The target is a DUF1877 family protein from Pseudoalteromonas.

Target sequence: MSMIASLKSISESQLSEMIEAPSKLVSYLYDDESGKVCVMDKAWHGIHFLLNGSAWSSVSIEGSIFLGGVPVSDEDVGYGPARYFTAEQTKEISAGLQKISENDLLVKYLSLVEEPEIYPGFEDNEVDRNYITQNFAHLKTFVEGLAKSGDCLLSFMH

Starting minibinder sequence: VDFSEEFAEAFRNAKTVKERVRVYNLMEAGGLSKKRMAELFKPDPELWEEFKKFAKEEMGEDFDGV

Structure prediction before any mutation:
Amino acid sequence: MSMIASLKSISESQLSEMIEAPSKLVSYLYDDESGKVCVMDKAWHGIHFLLNGSAWSSVSIEGSIFLGGVPVSDEDVGYGPARYFTAEQTKEISAGLQKISENDLLVKYLSLVEEPEIYPGFEDNEVDRNYITQNFAHLKTFVEGLAKSGDCLLSFMH
Amino acid sequence: VDFSEEFAEAFRNAKTVKERVRVYNLMEAGGLSKKRMAELFKPDPELWEEFKKFAKEEMGEDFDGV
Repeated sequence: MSMIASLKSISESQLSEMIEAPSKLVSYLYDDESGKVCVMDKAWHGIHFLLNGSAWSSVSIEGSIFLGGVPVSDEDVGYGPARYFTAEQTKEISAGLQKISENDLLVKYLSLVEEPEIYPGFEDNEVDRNYITQNFAHLKTFVEGLAKSGDCLLSFMH
Repeated sequence: VDFSEEFAEAFRNAKTVKERVRVYNLMEAGGLSKKRMAELFKPDPELWEEFKKFAKEEMGEDFDGV
């Protein structure tokens, strides 16, 4: 099993269209080239743990980026439905993420290594640390771009 | 593309209860409803009965009538 997280930008008007008529959502997620995409790969659960201190709970809006948000529809787009955050929520997520350096994120890295529920599992080495920090830096840049452009954020697993 | 069928395969191939718990929690993390989970397991009646027993005993979730 390979469970990859991705984020995609969507305008407020396009999001409203998808909520009203979700039959086009899968095509938007996978085939549309106008939206910006951030592929988080398999880093999503490790980053979730480091933001929240737990495998499945969220303690902040920025900590909820992978497992929170509102389902666009019941429609399965890969591993479950896509979830959205409003433009205002996206700005809040960006503000929260910007307060956290890559070094701050890694403070609990050994706790992440020891947590058996984390997918796919991480080892105590520089390769996995760099995988986490490089993806976190990409996440921060991506969400900041959406916040500046006033876009909504789609979060989905595939 | 529907990847959710891989959850049923991952559950079948899991070697421990802990691995099955992780598969269940990943289904919830993906946002799968109980109805959607049932759709993934029902095509294999033997696996479906295993899953229902697992969900009740380990997760405290009742899938009877789903």

Every structure and every verdict on binding here is computed rather than measured.

Should L to F at position 26 be adopted, the binder is predicted to hold the target far more weakly. L26, on the binder's second helix, nestles among the target's M3, W44, W56 and Y119, whereas the phenylalanine variant cannot be placed reliably on the target. Both residues are hydrophobic, so the likely trouble is shape: a rigid ring may not fit where leucine does. The starting sequence remains the working design.

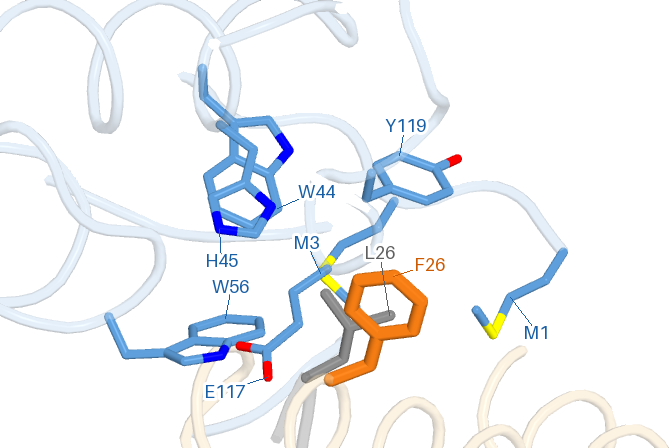
L to F at position 26, with the old side chain in gray, the new one in orange, and target residues including M3, W44, W56 and Y119 in blue. Only one of the repeated predictions is pictured each time, with dashes for its possible hydrogen bonds; the description keeps to bonds found in a majority of the models.

Carrying A to I at position 10, the binder is expected to bind far worse than the working design. A10, on the first helix, rests its methyl group against the target's M1. With isoleucine the docking becomes uncertain, perhaps because a bulkier, branched side chain crowds this close approach. Alanine stays.

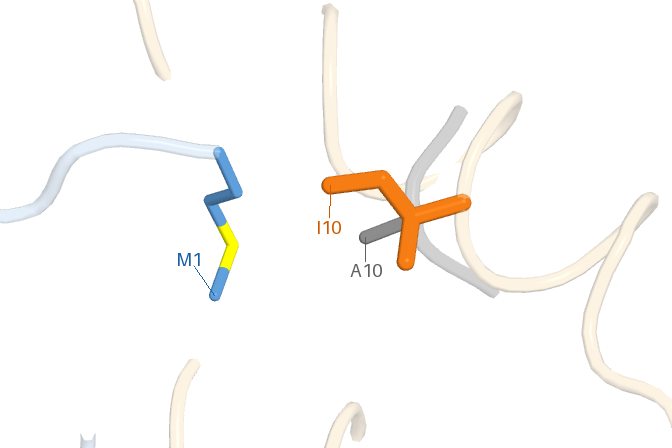
A to I at position 10, beside the target's M1.

Predicted binding under E to W at position 6 is severely impaired. The binder's E6, also on the first helix, lies against the target's Y79 and forms a hydrogen bond with it. The tryptophan design yields no dependable complex. An indole is much larger than a carboxylate and cannot accept a hydrogen bond in the same way, and either difference could matter. The edit is dropped.

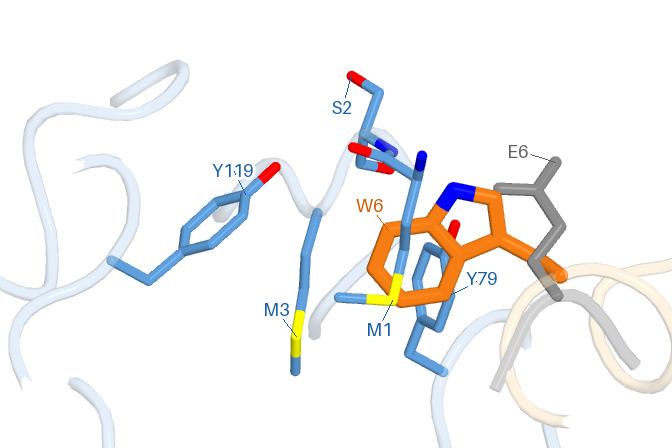
E to W at position 6, overlaid on the earlier design's pose, with the target's M1, M3 and Y79.

If the binder undergoes F to H at position 3, S to A at position 4 and L to V at position 26, its complex is predicted to form far less readily. In the working design, F3 lies against the target's G78, Y79 and H158, while S4 hydrogen-bonds to the target's D76 and the backbone of G78. The edits make the ring more polar, remove the serine hydroxyl and shorten the side chain facing the target's W44 and W56. No trustworthy arrangement emerges, and the loss cannot be assigned to any one edit. None is kept.

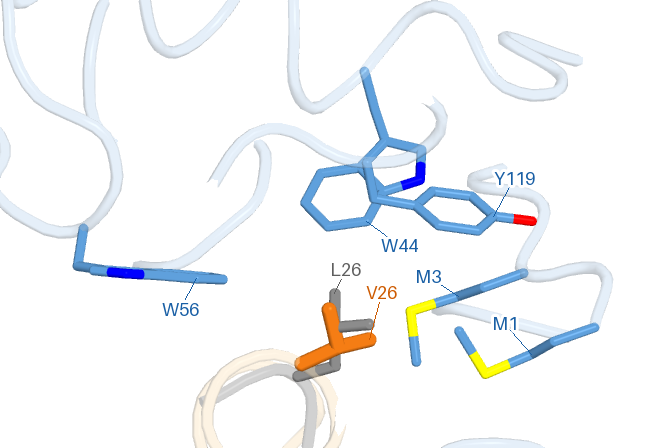
L to V at position 26, among the target's M3, W44, W56 and Y119.

Should F to N at position 7 be adopted, the modelled hold on the target becomes much weaker. F7 projects from the binder's first helix onto the target's M1, M3 and Y79, a good setting for an aromatic ring. Asparagine is small and polar, so it probably cannot cover this greasy patch, and the binder's placement is left in doubt. The working design is unchanged.

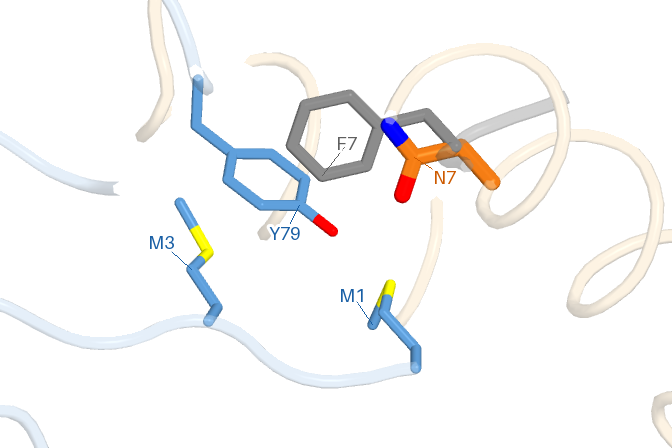
F to N at position 7, with the target's M1, M3 and Y79.

With F to L at position 7, the binder is predicted to bind far worse than the working design. Leucine keeps the position hydrophobic, yet this design also fails to settle convincingly on the target. Together with the asparagine result, this suggests that the target's M1, M3 and Y79 need the reach and flat face of the ring. F7 is retained.

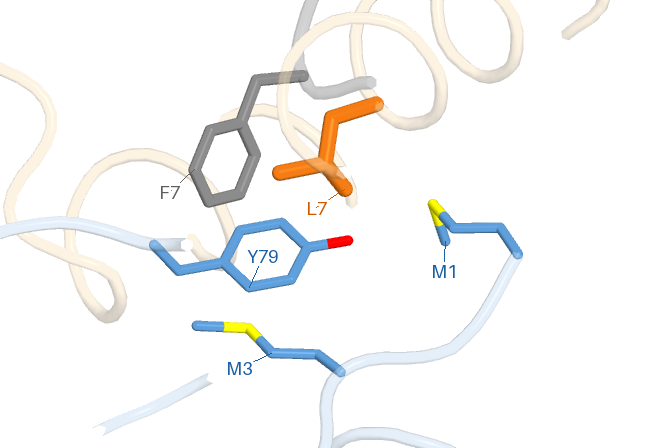
F to L at position 7, with the target's M1, M3 and Y79.

Under N to V at position 25, computed binding is heavily impaired. N25, on the binder's second helix, leans on the target's W56 and hydrogen-bonds to its E117. The valine design has no reliable geometry to inspect, so the cause is uncertain. Valine branches close to the backbone, which may suit both the helix and the neighboring tryptophan poorly. The edit is set aside.

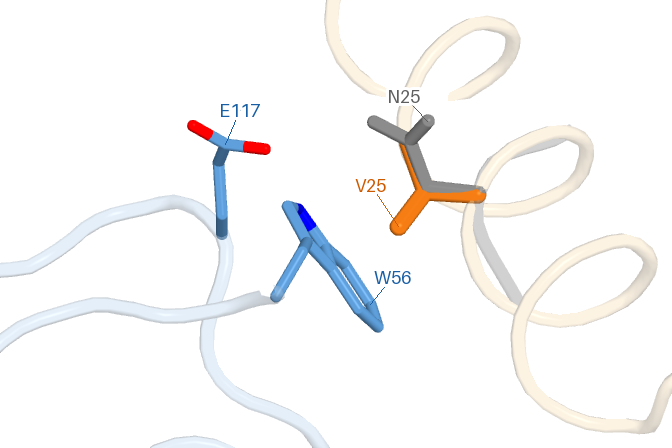
N to V at position 25, overlaid on the earlier design's pose, with the target's W56 and E117.

If the binder takes V to I at position 1, the complex is expected to form about as readily. The terminal valine only grazes the target's V26, V77 and G78, and isoleucine similarly brushes the target's D76 and G78. An extra carbon at this loosely engaged end appears to add little, and the working design keeps valine.

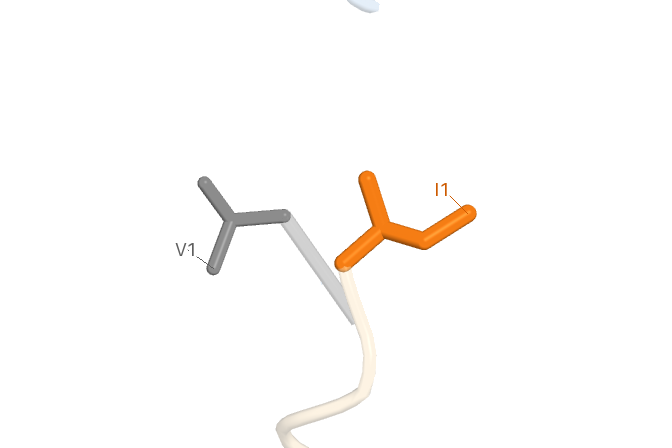
V to I at position 1, with no target residue near enough to be drawn.

Should E to S at position 6 be adopted, the target is predicted to be held much more weakly. Serine can form hydrogen bonds, but it is probably too short to reach the target's Y79 as glutamate does, and the model finds no convincing way to dock it. Both a large aromatic and a small polar residue fare badly here, which points to glutamate's combination of length and polarity. E6 stays.

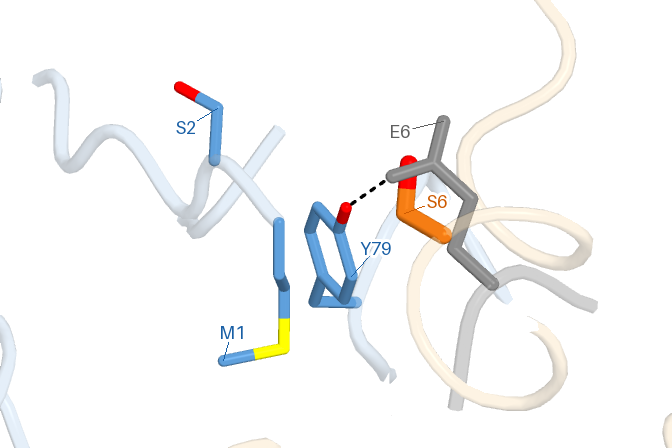
E to S at position 6, with the target's M1, S2 and Y79.

Carrying D to P at position 2, the binder is predicted to bind far better. D2, in the loop leading into the binder's first helix, puts a negative charge close to the target's negative D76. Proline makes no consistent target contact in this design, so the gain plausibly comes from relieving that repulsion, perhaps helped by a stiffer entry into the helix. Some contacts even disappear: the binder's F3 loses its backbone hydrogen bond to the target's G78, and its E6 and R22 stop packing against the target's Y79 and E117, respectively. This becomes the working design.

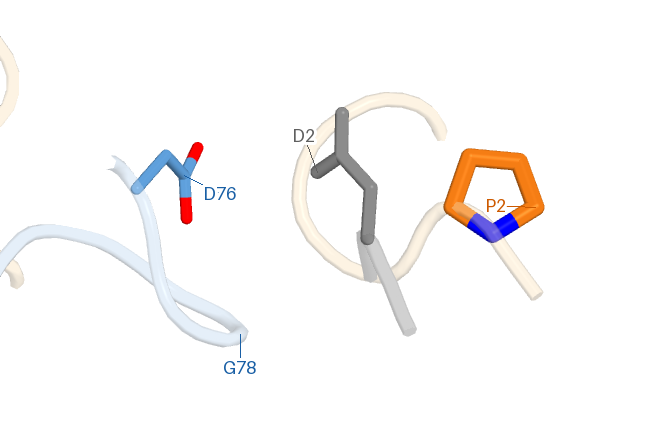
D to P at position 2, near the target's D76 and G78.

Modelled binding under G to F at position 30 is roughly preserved. G30, on the binder's second helix, makes a backbone hydrogen bond to the target's R83. Phenylalanine instead reaches the target's M3, W44, L67, Y79 and M157. The binder's S4 also gains a hydrogen bond to the target's G80 backbone, and its A29 meets the target's L67. However, the binder's L26 loses contact with the target's W44 and Y119, so the new packing may simply displace the old. Glycine is kept.

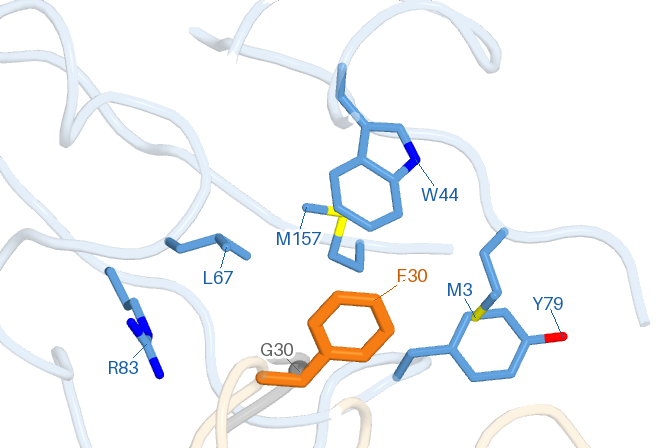
G to F at position 30, among the target's M3, W44, L67, Y79, R83 and M157.

If the binder undergoes L to N at position 32, the complex is predicted to form about as readily as before. L32, in the loop after the second helix, skims the target's Y79, G80 and P81, while asparagine hydrogen-bonds to the Y79 backbone. The binder's E6 and A29 gain packing against the target's Y79 and W44, respectively, but its N25 loses the hydrogen bond to the target's E117. These shifts bring no clear net benefit, and the edit is not carried forward.

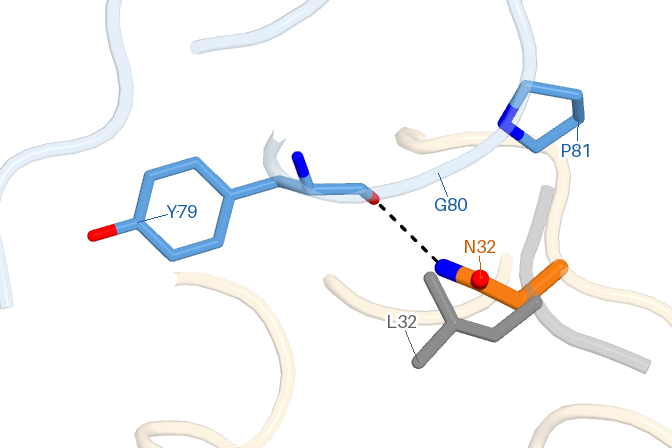
L to N at position 32, beside the target's Y79, G80 and P81.

Should R to K at position 22 be adopted, the target is expected to be held more tightly. R22, on the binder's second helix, hydrogen-bonds to the backbone of the target's I118 and rests against its Y119. Lysine keeps the positive charge but makes only glancing contact with the target's P116. The binder also loses the hydrogen bond from N25 to the target's E117 and the packing of L26 against the target's W56. The contacts do not explain the improvement. K22 joins P2 in the working design.

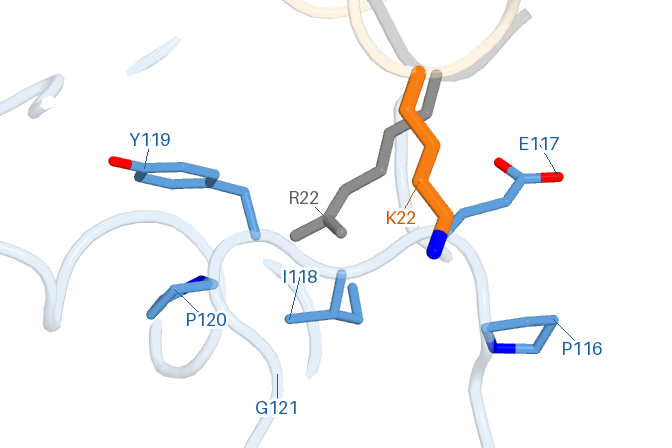
R to K at position 22, along the target's stretch from P116 to G121.

Carrying E to Y at position 6, A to W at position 29 and G to S at position 30, the binder is computed to bind far worse than the working design. Beforehand, E6 touches the target's M1 and hydrogen-bonds to its Y79. A29 sits against the target's W56 with a backbone hydrogen bond to R83, and G30 lightly touches the nearby surface. Afterward, no credible complex is found. Tryptophan may be too large for alanine's place, but replacing E6 has already proved costly alone, so the causes cannot be separated. All three edits are dropped.

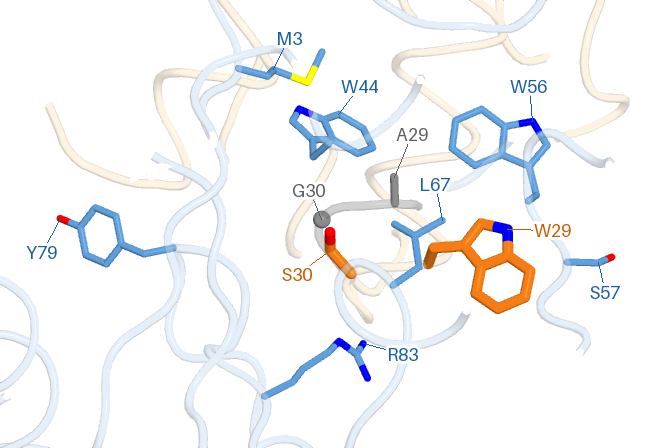
A to W at position 29 and G to S at position 30, with target residues including W44, W56, L67 and R83.

Under F to W at position 3, F to K at position 7 and L to R at position 26, predicted binding is greatly impaired. The binder's F3 covers the target's G78, Y79 and H158, its F7 covers M1, M3 and Y79, and its L26 covers M3, W44 and Y119. The variant has no well-defined place on the target. Putting charges into the hydrophobic sites of F7 and L26 is a likely cause, though no edit is isolated here. The working design stands.

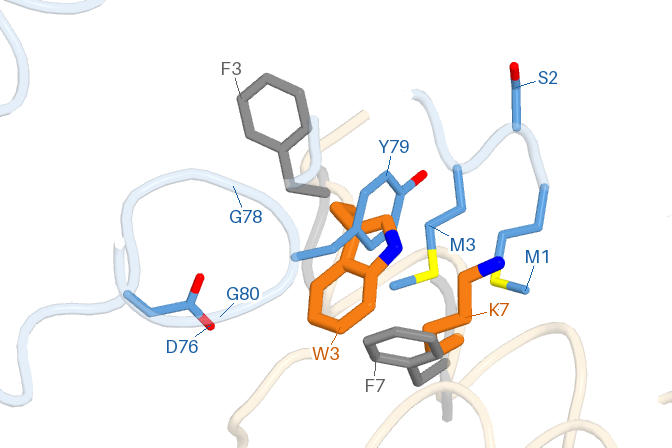
F to W at position 3 and F to K at position 7, overlaid on the earlier design's pose, with the target's M1, M3, G78 and Y79.

If the binder undergoes F to R at position 3, K to L at position 22 and N to K at position 25, its complex is predicted to form more readily. R3 gives up phenylalanine's packing against the target's G78 and H158 but still lies along Y79. It also hydrogen-bonds to the backbone of the target's S2 and restores the backbone pairing with G78. L22 settles against the target's W56 and E117, where lysine hardly reached the surface, and K25 keeps asparagine's contact with W56. Arginine and lysine have long carbon stems that can lie on aromatic rings, which may explain their fit. The credit belongs to the set, and all three edits enter the working design.

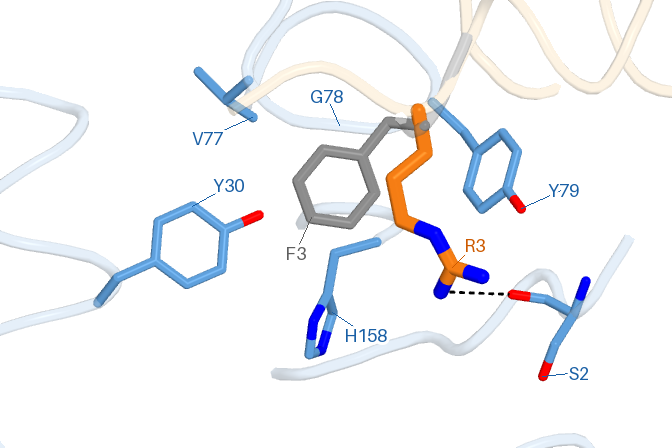
F to R at position 3, with target residues including S2, G78, Y79 and H158.

Should V to M at position 21 be adopted, the predicted hold on the target stays about equally tight. V21, on the binder's second helix, only brushes the target's E117. Methionine finds no lasting partner, and the binder's E6 loses its packing against the target's M1. The position seems peripheral, and valine is kept.

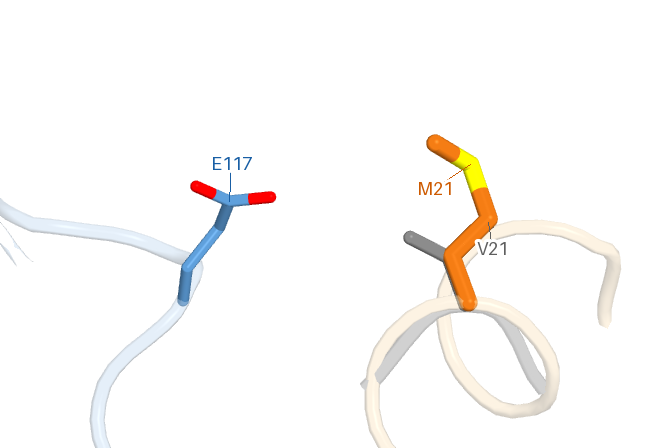
V to M at position 21, near the target's E117.

Carrying V to L at position 1, the binder is expected to bind much like the working design. Leucine loses valine's faint contacts with the target's V26, V77 and G78, while the binder's R3 gains a hydrogen bond to the target's Y79. As with isoleucine, exchanging aliphatic residues at this terminus makes little difference, and the edit is not taken up.

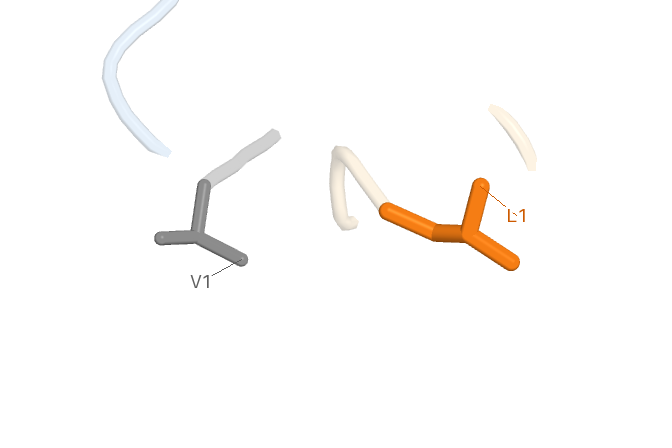
V to L at position 1, with the old binder overlaid on the new pose and no target residue near enough to be drawn.

The best design overall is predicted to bind far better than the start. It differs by D to P at position 2, F to R at position 3, R to L at position 22 and N to K at position 25, and its interface is modelled with confidence.

Final sequence: VPRSEEFAEAFRNAKTVKERVLVYKLMEAGGLSKKRMAELFKPDPELWEEFKKFAKEEMGEDFDGV

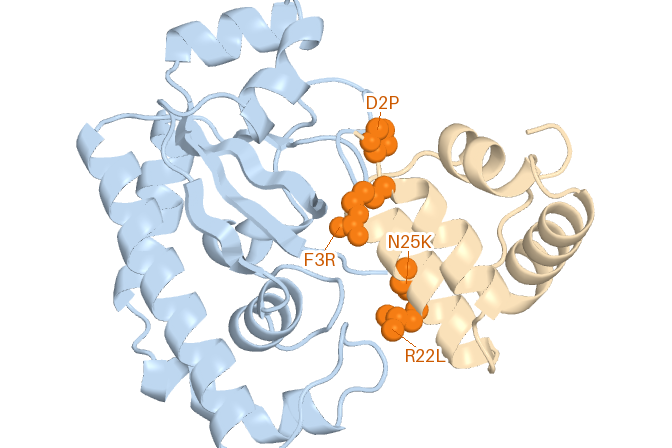
The whole final complex, with the target in pale blue, the binder in pale orange and the side chains that differ from the start as orange spheres.

The predictions favor a binder that fits closely over the target's methionines and aromatic residues. That means phenylalanine at binder position 7, against the target's M1, M3 and Y79, and leucine at position 26, against its M3, W44, W56 and Y119. Even the hydrophobic substitutes tried at these positions fare badly. Glutamate is favored at position 6, where it hydrogen-bonds to the target's Y79, as is a small side chain at position 10.

Around that core, the best design meets the target's W56 with L22, K25 and A29, and its S2 and Y79 with R3, although R3, L22 and K25 are supported only as a group. The binder's S4 hydrogen-bonds to the target's D76 and G78, and its R36, on the third helix, forms a salt bridge with D76. Neither binder residue is tested alone, but both fit a preference for neutral or positive neighbors around D76, as does proline at position 2.

The predictions argue against a negative charge at binder position 2, against isoleucine at 10 or valine at 25, and against polar or charged residues at 7 and 26. The single edits tried at positions 1, 21, 30 and 32 leave predicted binding about level, even where they add contacts.